# Antibody Fv design against a Spo0A homolog

The target was the stage 0 sporulation protein A homolog from Lachnospiraceae.

Target sequence: MKKILLIDDNINFLKPLSNLLQKNFDVYMATGVKEAIQILESIHIDMICSDYFMGDGTGLDIIKKVNSLNICIPFIILSGLEDPELIQEVESCHAIFLNKTNPELLSKLCTIGYSE

Starting Fv, numbered sequentially along each chain: VH: QVQLTESGPGLVAPSQSLSITCTVSGFSLTSYEVHWVRQPPGKGLEWLVVIDTVGSAYYNSALKSRLSISKDNSKSQVFLKMNSLQTDDTAMYYCARNLSMDYWGQGTTLTVSS VL: DIELTQSPATLSVTPGDSVSLSCRASQSVDRFFHWYQQKSHESPRLLIKYATTLESGIPSRFSGSGSGTDFTLSINSVETEDFGMYFCQQVRGIPLTFGGGTKLEIK

All structures and binding effects here were inferred by computation, not observed in experiments.

## Around the target's Phe53 and Asp83

The first candidate combined heavy-chain p.Ser31Thr and p.Tyr58Arg with light-chain p.Tyr50Thr. Heavy-chain Ser31 had grazed target Gly80 and Glu82, while heavy-chain Tyr58 lay against target Asp9 and Phe53 and hydrogen-bonded to Asp51. Light-chain Tyr50 had contacted target Asp83, Glu85 and Leu86.

Predicted binding was stronger, making this the current lead. The arginine formed salt bridges with both target Asp9 and Asp51, and held Phe53 through packing and a backbone hydrogen bond. The heavy-chain threonine only brushed target Glu82, and the light-chain one rested on Glu85. A positive charge beside two carboxylates was a plausible explanation, though no substitution was tested alone.

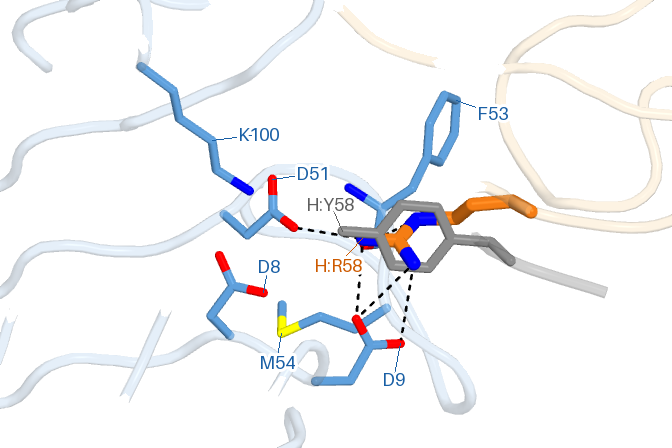
Heavy-chain p.Tyr58Arg near target Asp9, Asp51 and Phe53, with the old side chain gray, the new one orange and target residues blue. Here and below, any dashes link polar atoms that lie close in one sampled model; the text goes by what most predictions agree on, which may be fewer bonds.

Next came heavy-chain p.Ser56Met and p.Leu99Arg. The serine, in CDR-H2, had hydrogen-bonded to target Asn10. The leucine, in CDR-H3, had nestled against target Phe53, Asp83 and Leu86. The pair was predicted to be strongly deleterious, and no reliable binding geometry emerged. Placing a charge in a largely hydrophobic spot may have been costly, as may losing the hydroxyl.

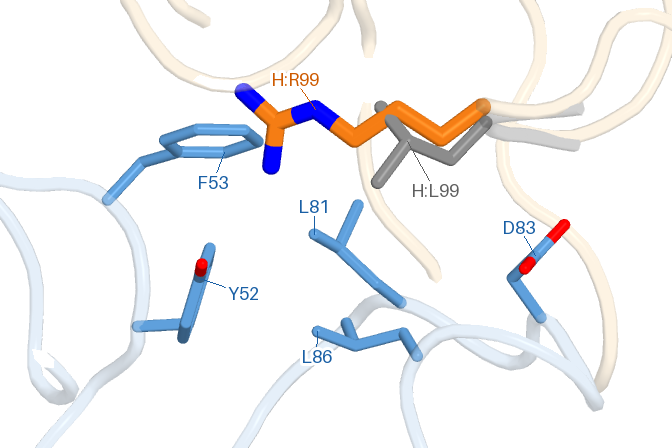
Heavy-chain p.Leu99Arg, overlaid on the earlier design's pose, near target Phe53, Asp83 and Leu86.

Heavy-chain p.Val54Asn and p.Ser100Thr altered a valine that leaned on target Lys100 and a serine that hydrogen-bonded to target Asp83 through both backbone and side chain. Predicted binding was much weaker. The complex could not be placed with confidence, so contacts offered no explanation.

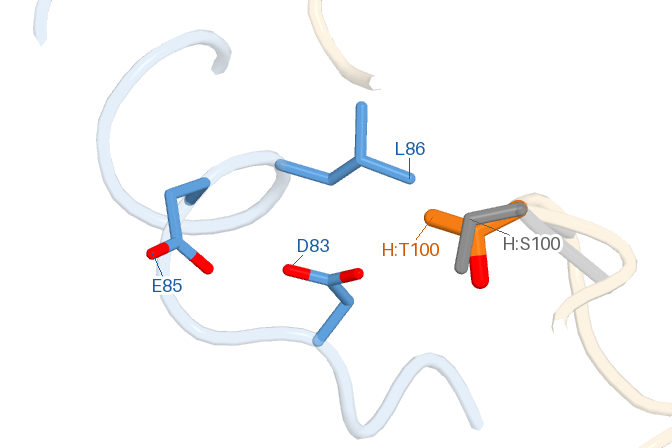
Heavy-chain p.Ser100Thr near target Asp83, Glu85 and Leu86.

Another candidate paired heavy-chain p.Thr53Val with p.Leu99Phe, revisiting the leucine beside target Phe53 and Leu86. The threonine had hydrogen-bonded to target Asn99 and the Gly80 backbone. The modelled interface deteriorated sharply. Valine, lacking a hydroxyl, only packed against target Gly80 and Thr101. Phenylalanine reached target Tyr52 and Leu81 but lost the leucine's backbone hydrogen bond to Asp83. The extra hydrophobic contact apparently could not replace these polar anchors.

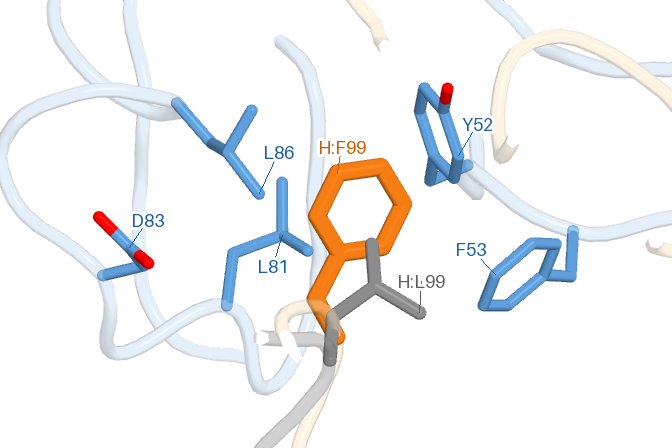
Heavy-chain p.Leu99Phe among target Tyr52, Phe53, Leu81, Asp83 and Leu86.

## CDR-L3 and CDR-H3

Light-chain p.Gly93Ser replaced a glycine that just skimmed target Phe53. It was predicted to be neutral and was not kept. The serine found no consistent partner, suggesting that a small residue here contributed little.

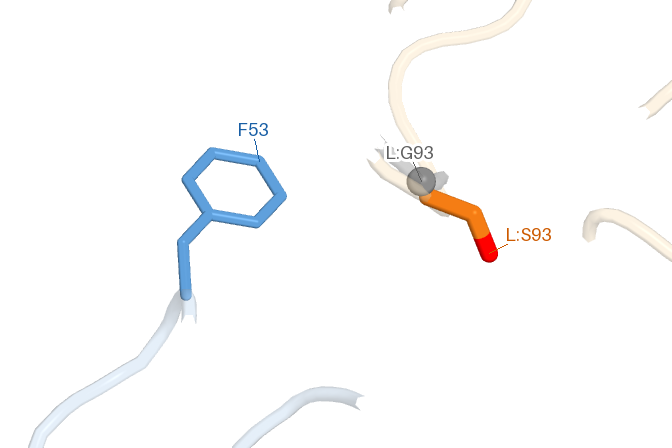
Light-chain p.Gly93Ser near target Phe53.

One position along, light-chain p.Ile94Leu changed a residue that sat against target Phe53. This was predicted to strengthen binding, and the candidate became the current lead. Leucine touched the same ring, so the contacts did not explain the gain. Branching farther from the backbone may have allowed a better fit.

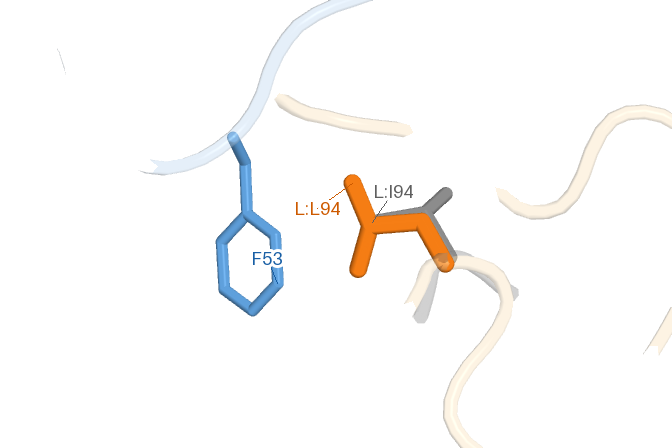
Light-chain p.Ile94Leu beside target Phe53.

Heavy-chain p.Ser100Gly removed the side chain that hydrogen-bonded to target Asp83. The substitution was predicted to be harmful. Only the backbone bond survived, which suggested that the serine hydroxyl mattered, although glycine might also have loosened the loop.

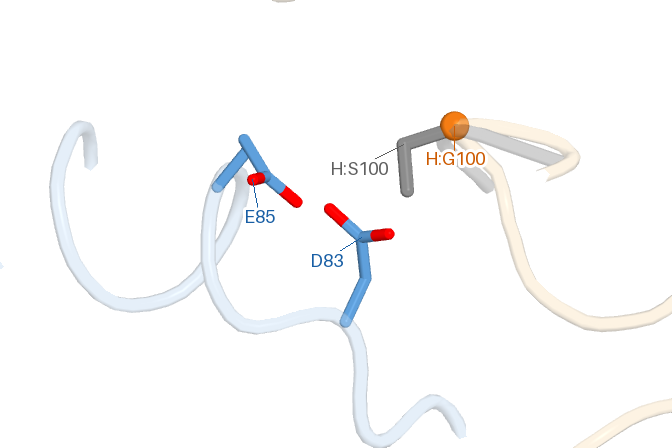
Heavy-chain p.Ser100Gly near target Asp83 and Glu85.

## The target's Gly80 loop and its surroundings

Heavy-chain p.Thr53Ser was tried with light-chain p.Arg31Lys. The threonine had bonded to target Gly80 and Asn99, and the arginine had formed a salt bridge with target Glu89. The modelled interface improved greatly, and both substitutions entered the current lead.

Serine kept all of the threonine's contacts, while lysine made no lasting ones. Nearby, heavy-chain Thr31 gained packing against target Glu82 and a backbone hydrogen bond to Asn99. Removing a methyl group may have let the heavy chain settle closer, but the two effects could not be separated.

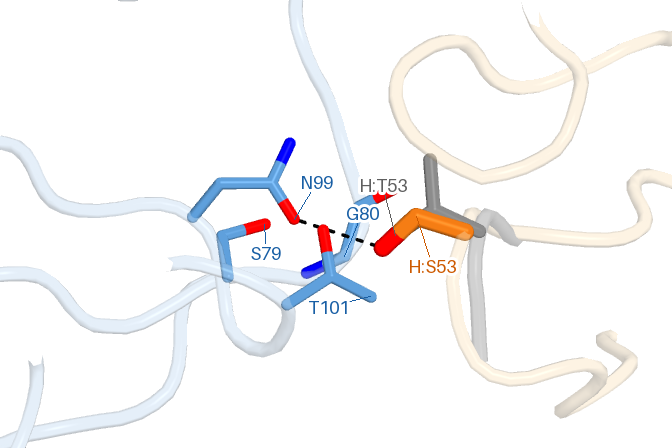
Heavy-chain p.Thr53Ser near target Gly80, Asn99 and Thr101.

The following candidate carried heavy-chain p.Ser53Arg and light-chain p.Gly93Tyr, enlarging the serine at target Gly80 and Asn99 and the glycine near target Phe53. Together they were predicted to weaken binding severely. The arginine added a salt bridge to target Glu82, and the tyrosine reached target Gly57, Thr58 and Asp61. However, heavy-chain Thr30 and Thr31 lost their backbone bonds to target Thr101 and Asn99, respectively. The added bulk possibly pushed CDR-H1 away.

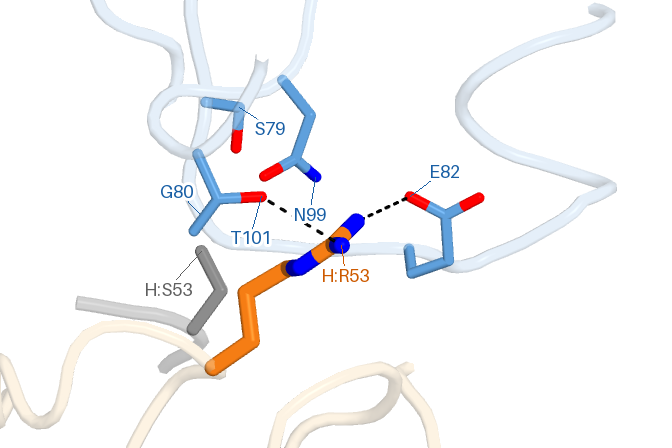
Heavy-chain p.Ser53Arg near target Gly80, Glu82, Asn99 and Thr101.

Heavy-chain p.Thr31Asn and p.Leu99Ile were then combined with light-chain p.Asp30Ala. The threonine had contacted target Glu82 and Asn99, the leucine Phe53, Asp83 and Leu86, and the aspartate had paired with target Lys64. Predicted binding was far weaker. Asparagine made only glancing contacts, and alanine gave up the salt bridge. Isoleucine, like phenylalanine earlier, kept hydrophobic packing but lost the backbone bond to target Asp83. Any of these losses could have contributed.

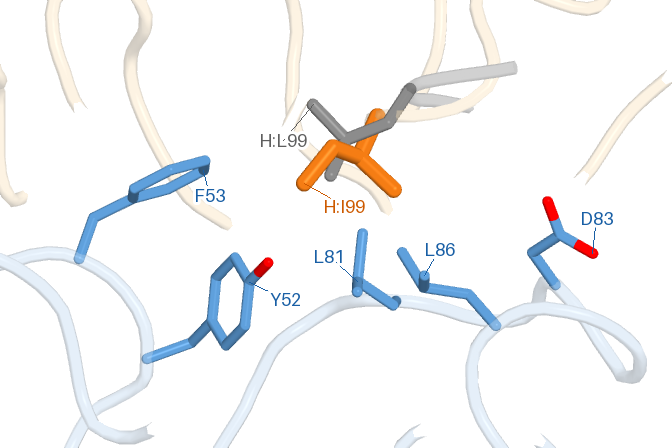
Heavy-chain p.Leu99Ile among target Tyr52, Phe53, Leu81, Asp83 and Leu86.

Heavy-chain p.Asp52Asn and p.Ser56Phe, with light-chain p.Thr50Val, changed residues that had touched target Gly80, Asn10 and Glu85, respectively. The set was predicted to be very harmful and yielded no dependable model of the complex. Both candidates with a large hydrophobic residue at heavy-chain position 56 had ended this way, hinting at limited room, but each carried other substitutions.

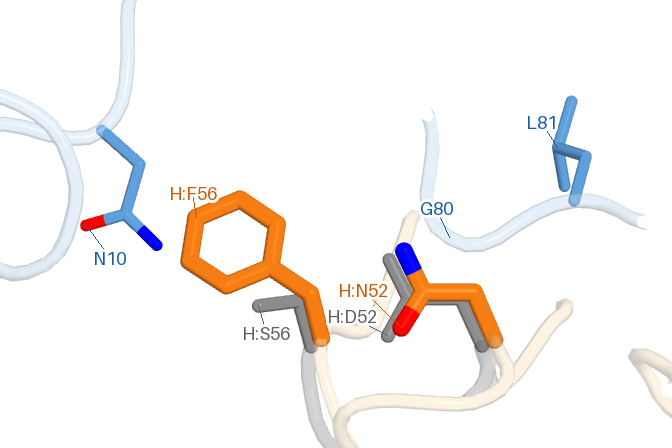
Heavy-chain p.Ser56Phe and p.Asp52Asn, overlaid on the earlier design's pose, near target Asn10, Gly80 and Leu81.

Heavy-chain p.Arg58Tyr restored the starting residue in place of the arginine bridging target Asp9 and Asp51. It came with heavy-chain p.Ser100Lys, at the serine bonded to target Asp83. The modelled interface deteriorated. Tyrosine retained just a hydrogen bond to target Asp51, while lysine traded the side-chain bond to Asp83 for a salt bridge with Glu85. That new pairing seemingly did not make up for the losses.

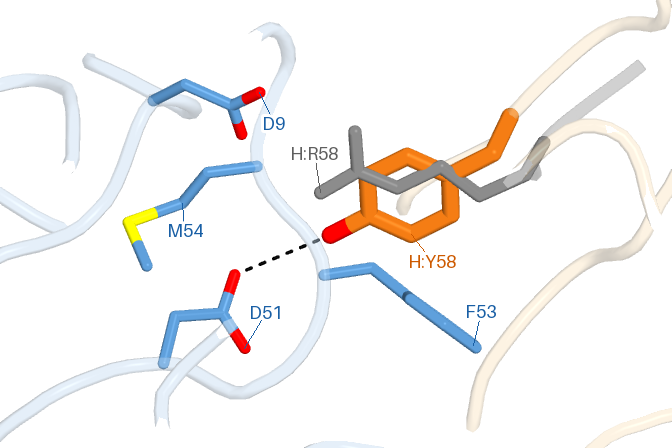
Heavy-chain p.Arg58Tyr near target Asp9, Asp51 and Phe53.

## The light-chain edge

Light-chain p.Asp30Glu and p.Leu96Ile altered the partner of target Lys64 and a leucine in faint contact with target Phe53. The pair was predicted to be harmless, without displacing the current lead. Glutamate preserved the salt bridge, and isoleucine made no stable contact. The charge pair appeared to tolerate either side-chain length.

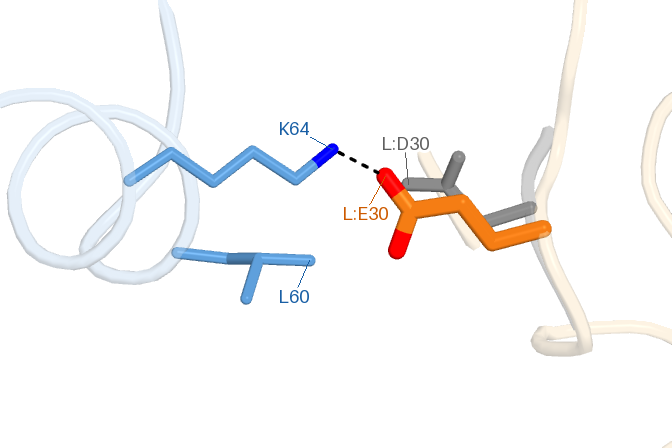
Light-chain p.Asp30Glu near target Leu60 and Lys64.

In CDR-L2, light-chain p.Thr50Lys replaced the threonine resting on target Glu85. Predicted binding was essentially unchanged, so threonine stayed. Lysine gained a salt bridge to target Glu85 and a hydrogen bond to Gln88. These perhaps added little because they competed with water, and because light-chain Lys49 already paired with that glutamate.

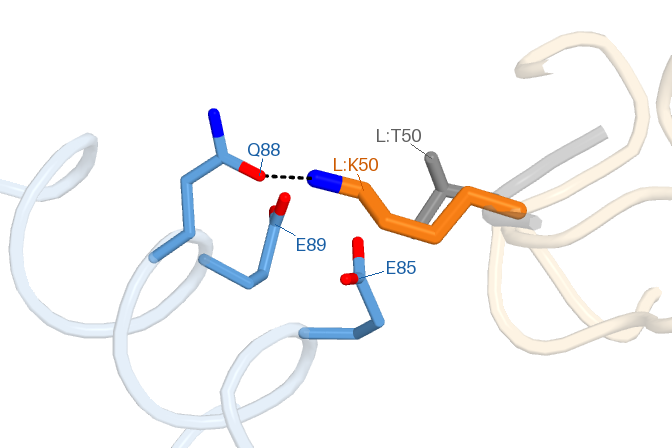
Light-chain p.Thr50Lys near target Glu85, Gln88 and Glu89.

## The target's Glu82 and Asp83

Heavy-chain p.Tyr32Glu exchanged a CDR-H1 ring that lay against target Glu82 for a carboxylate. On its own, it was predicted to be highly deleterious. The glutamate scarcely reached the target, and heavy-chain Thr31 and Glu33 also lost their hold on target Glu82. Lost ring packing and charge repulsion were the likely causes.

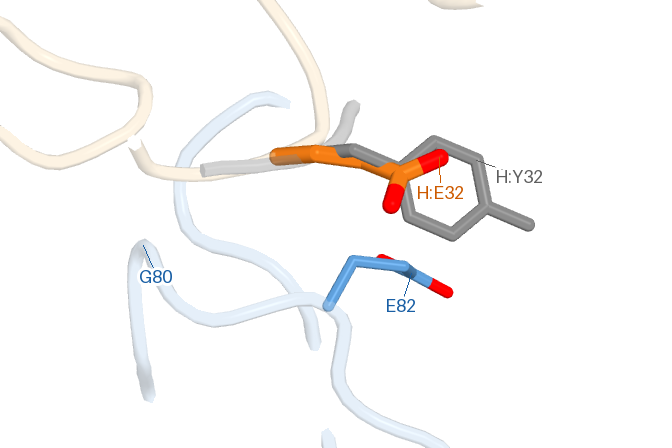
Heavy-chain p.Tyr32Glu near target Gly80 and Glu82.

Heavy-chain p.Asn98Asp and p.Leu99Thr changed two residues that touched target Asp83, the leucine also contacting Phe53 and Leu86. They were predicted to weaken binding greatly. The new aspartate bonded to the backbone of target Asp83 but brought like charges together, and threonine retained only target Leu86. Repulsion and reduced hydrophobic contact could both have contributed.

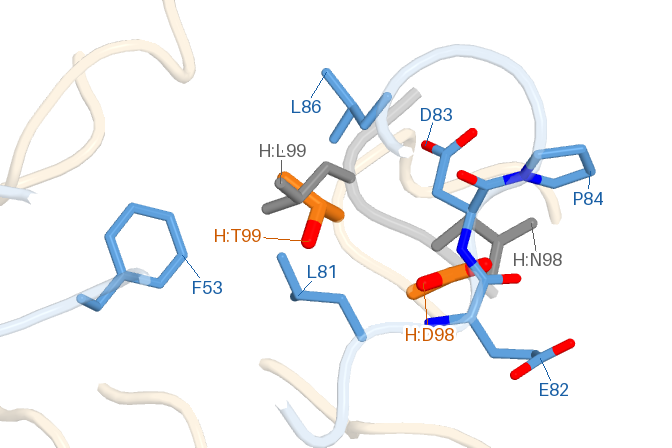
Heavy-chain p.Asn98Asp and p.Leu99Thr near target Phe53, Asp83 and Leu86.

Heavy-chain p.Glu33Thr was combined with light-chain p.Phe32Leu and p.Thr50Tyr. The glutamate had touched target Leu81 and bonded to the Glu82 backbone, the phenylalanine had covered target Leu60 and Glu89, and the threonine had met Glu85. The modelled interface deteriorated markedly. The restored tyrosine regained its hydrogen bond to target Asp83, but the new threonine lost the Glu82 bond and leucine made only marginal contact. The two shorter side chains probably could not reach far enough.

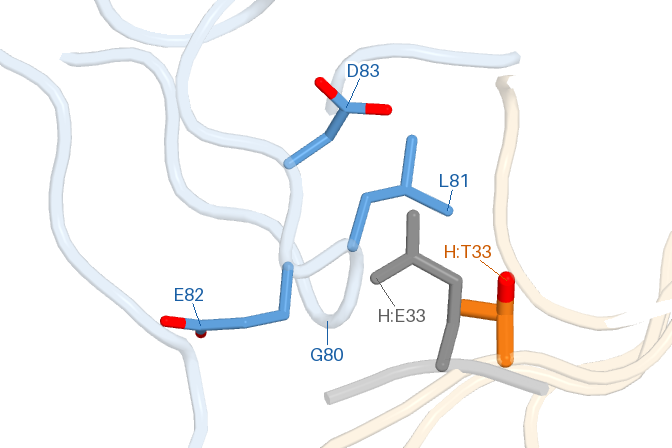
Heavy-chain p.Glu33Thr near target Leu81, Glu82 and Asp83.

## What the target wants from a binder

The best design was the eighth candidate, with heavy-chain p.Ser31Thr, p.Thr53Ser and p.Tyr58Arg and light-chain p.Arg31Lys, p.Tyr50Thr and p.Ile94Leu. Its interface was modelled confidently, and its predicted binding was much stronger than that of the starting Fv.

Final sequence: VH: QVQLTESGPGLVAPSQSLSITCTVSGFSLTTYEVHWVRQPPGKGLEWLVVIDSVGSARYNSALKSRLSISKDNSKSQVFLKMNSLQTDDTAMYYCARNLSMDYWGQGTTLTVSS VL: DIELTQSPATLSVTPGDSVSLSCRASQSVDKFFHWYQQKSHESPRLLIKTATTLESGIPSRFSGSGSGTDFTLSINSVETEDFGMYFCQQVRGLPLTFGGGTKLEIK

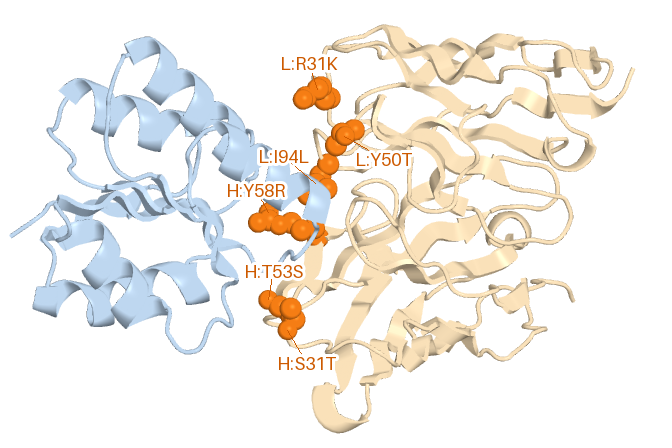
The whole final complex, with the target pale blue, the binder pale orange and side chains that differ from the start as orange spheres.

The predictions favored leucines around target Phe53, at light-chain position 94 and heavy-chain position 99, and an arginine at heavy-chain position 58 facing target Asp9 and Asp51. They also favored small hydroxyl-bearing residues: heavy-chain Ser53 at target Gly80 and Asn99, Ser56 at Asn10, and Ser100 at Asp83. Target Glu82 was best served by the ring of heavy-chain Tyr32 and a backbone hydrogen bond from heavy-chain Glu33. Single substitutions directly supported only light-chain Leu94 and heavy-chain Ser100 and Tyr32; the other preferences were inferred from combinations.

The light-chain edge was more forgiving, accepting either acid opposite target Lys64 and threonine or lysine opposite Glu85. The predictions argued against adding acids beside target Glu82 and Asp83, putting bulk at heavy-chain positions 53 and 56, or replacing heavy-chain Leu99. Above all, they favored preserving the backbone hydrogen bonds along the target's Gly80 to Asp83 loop over collecting extra salt bridges.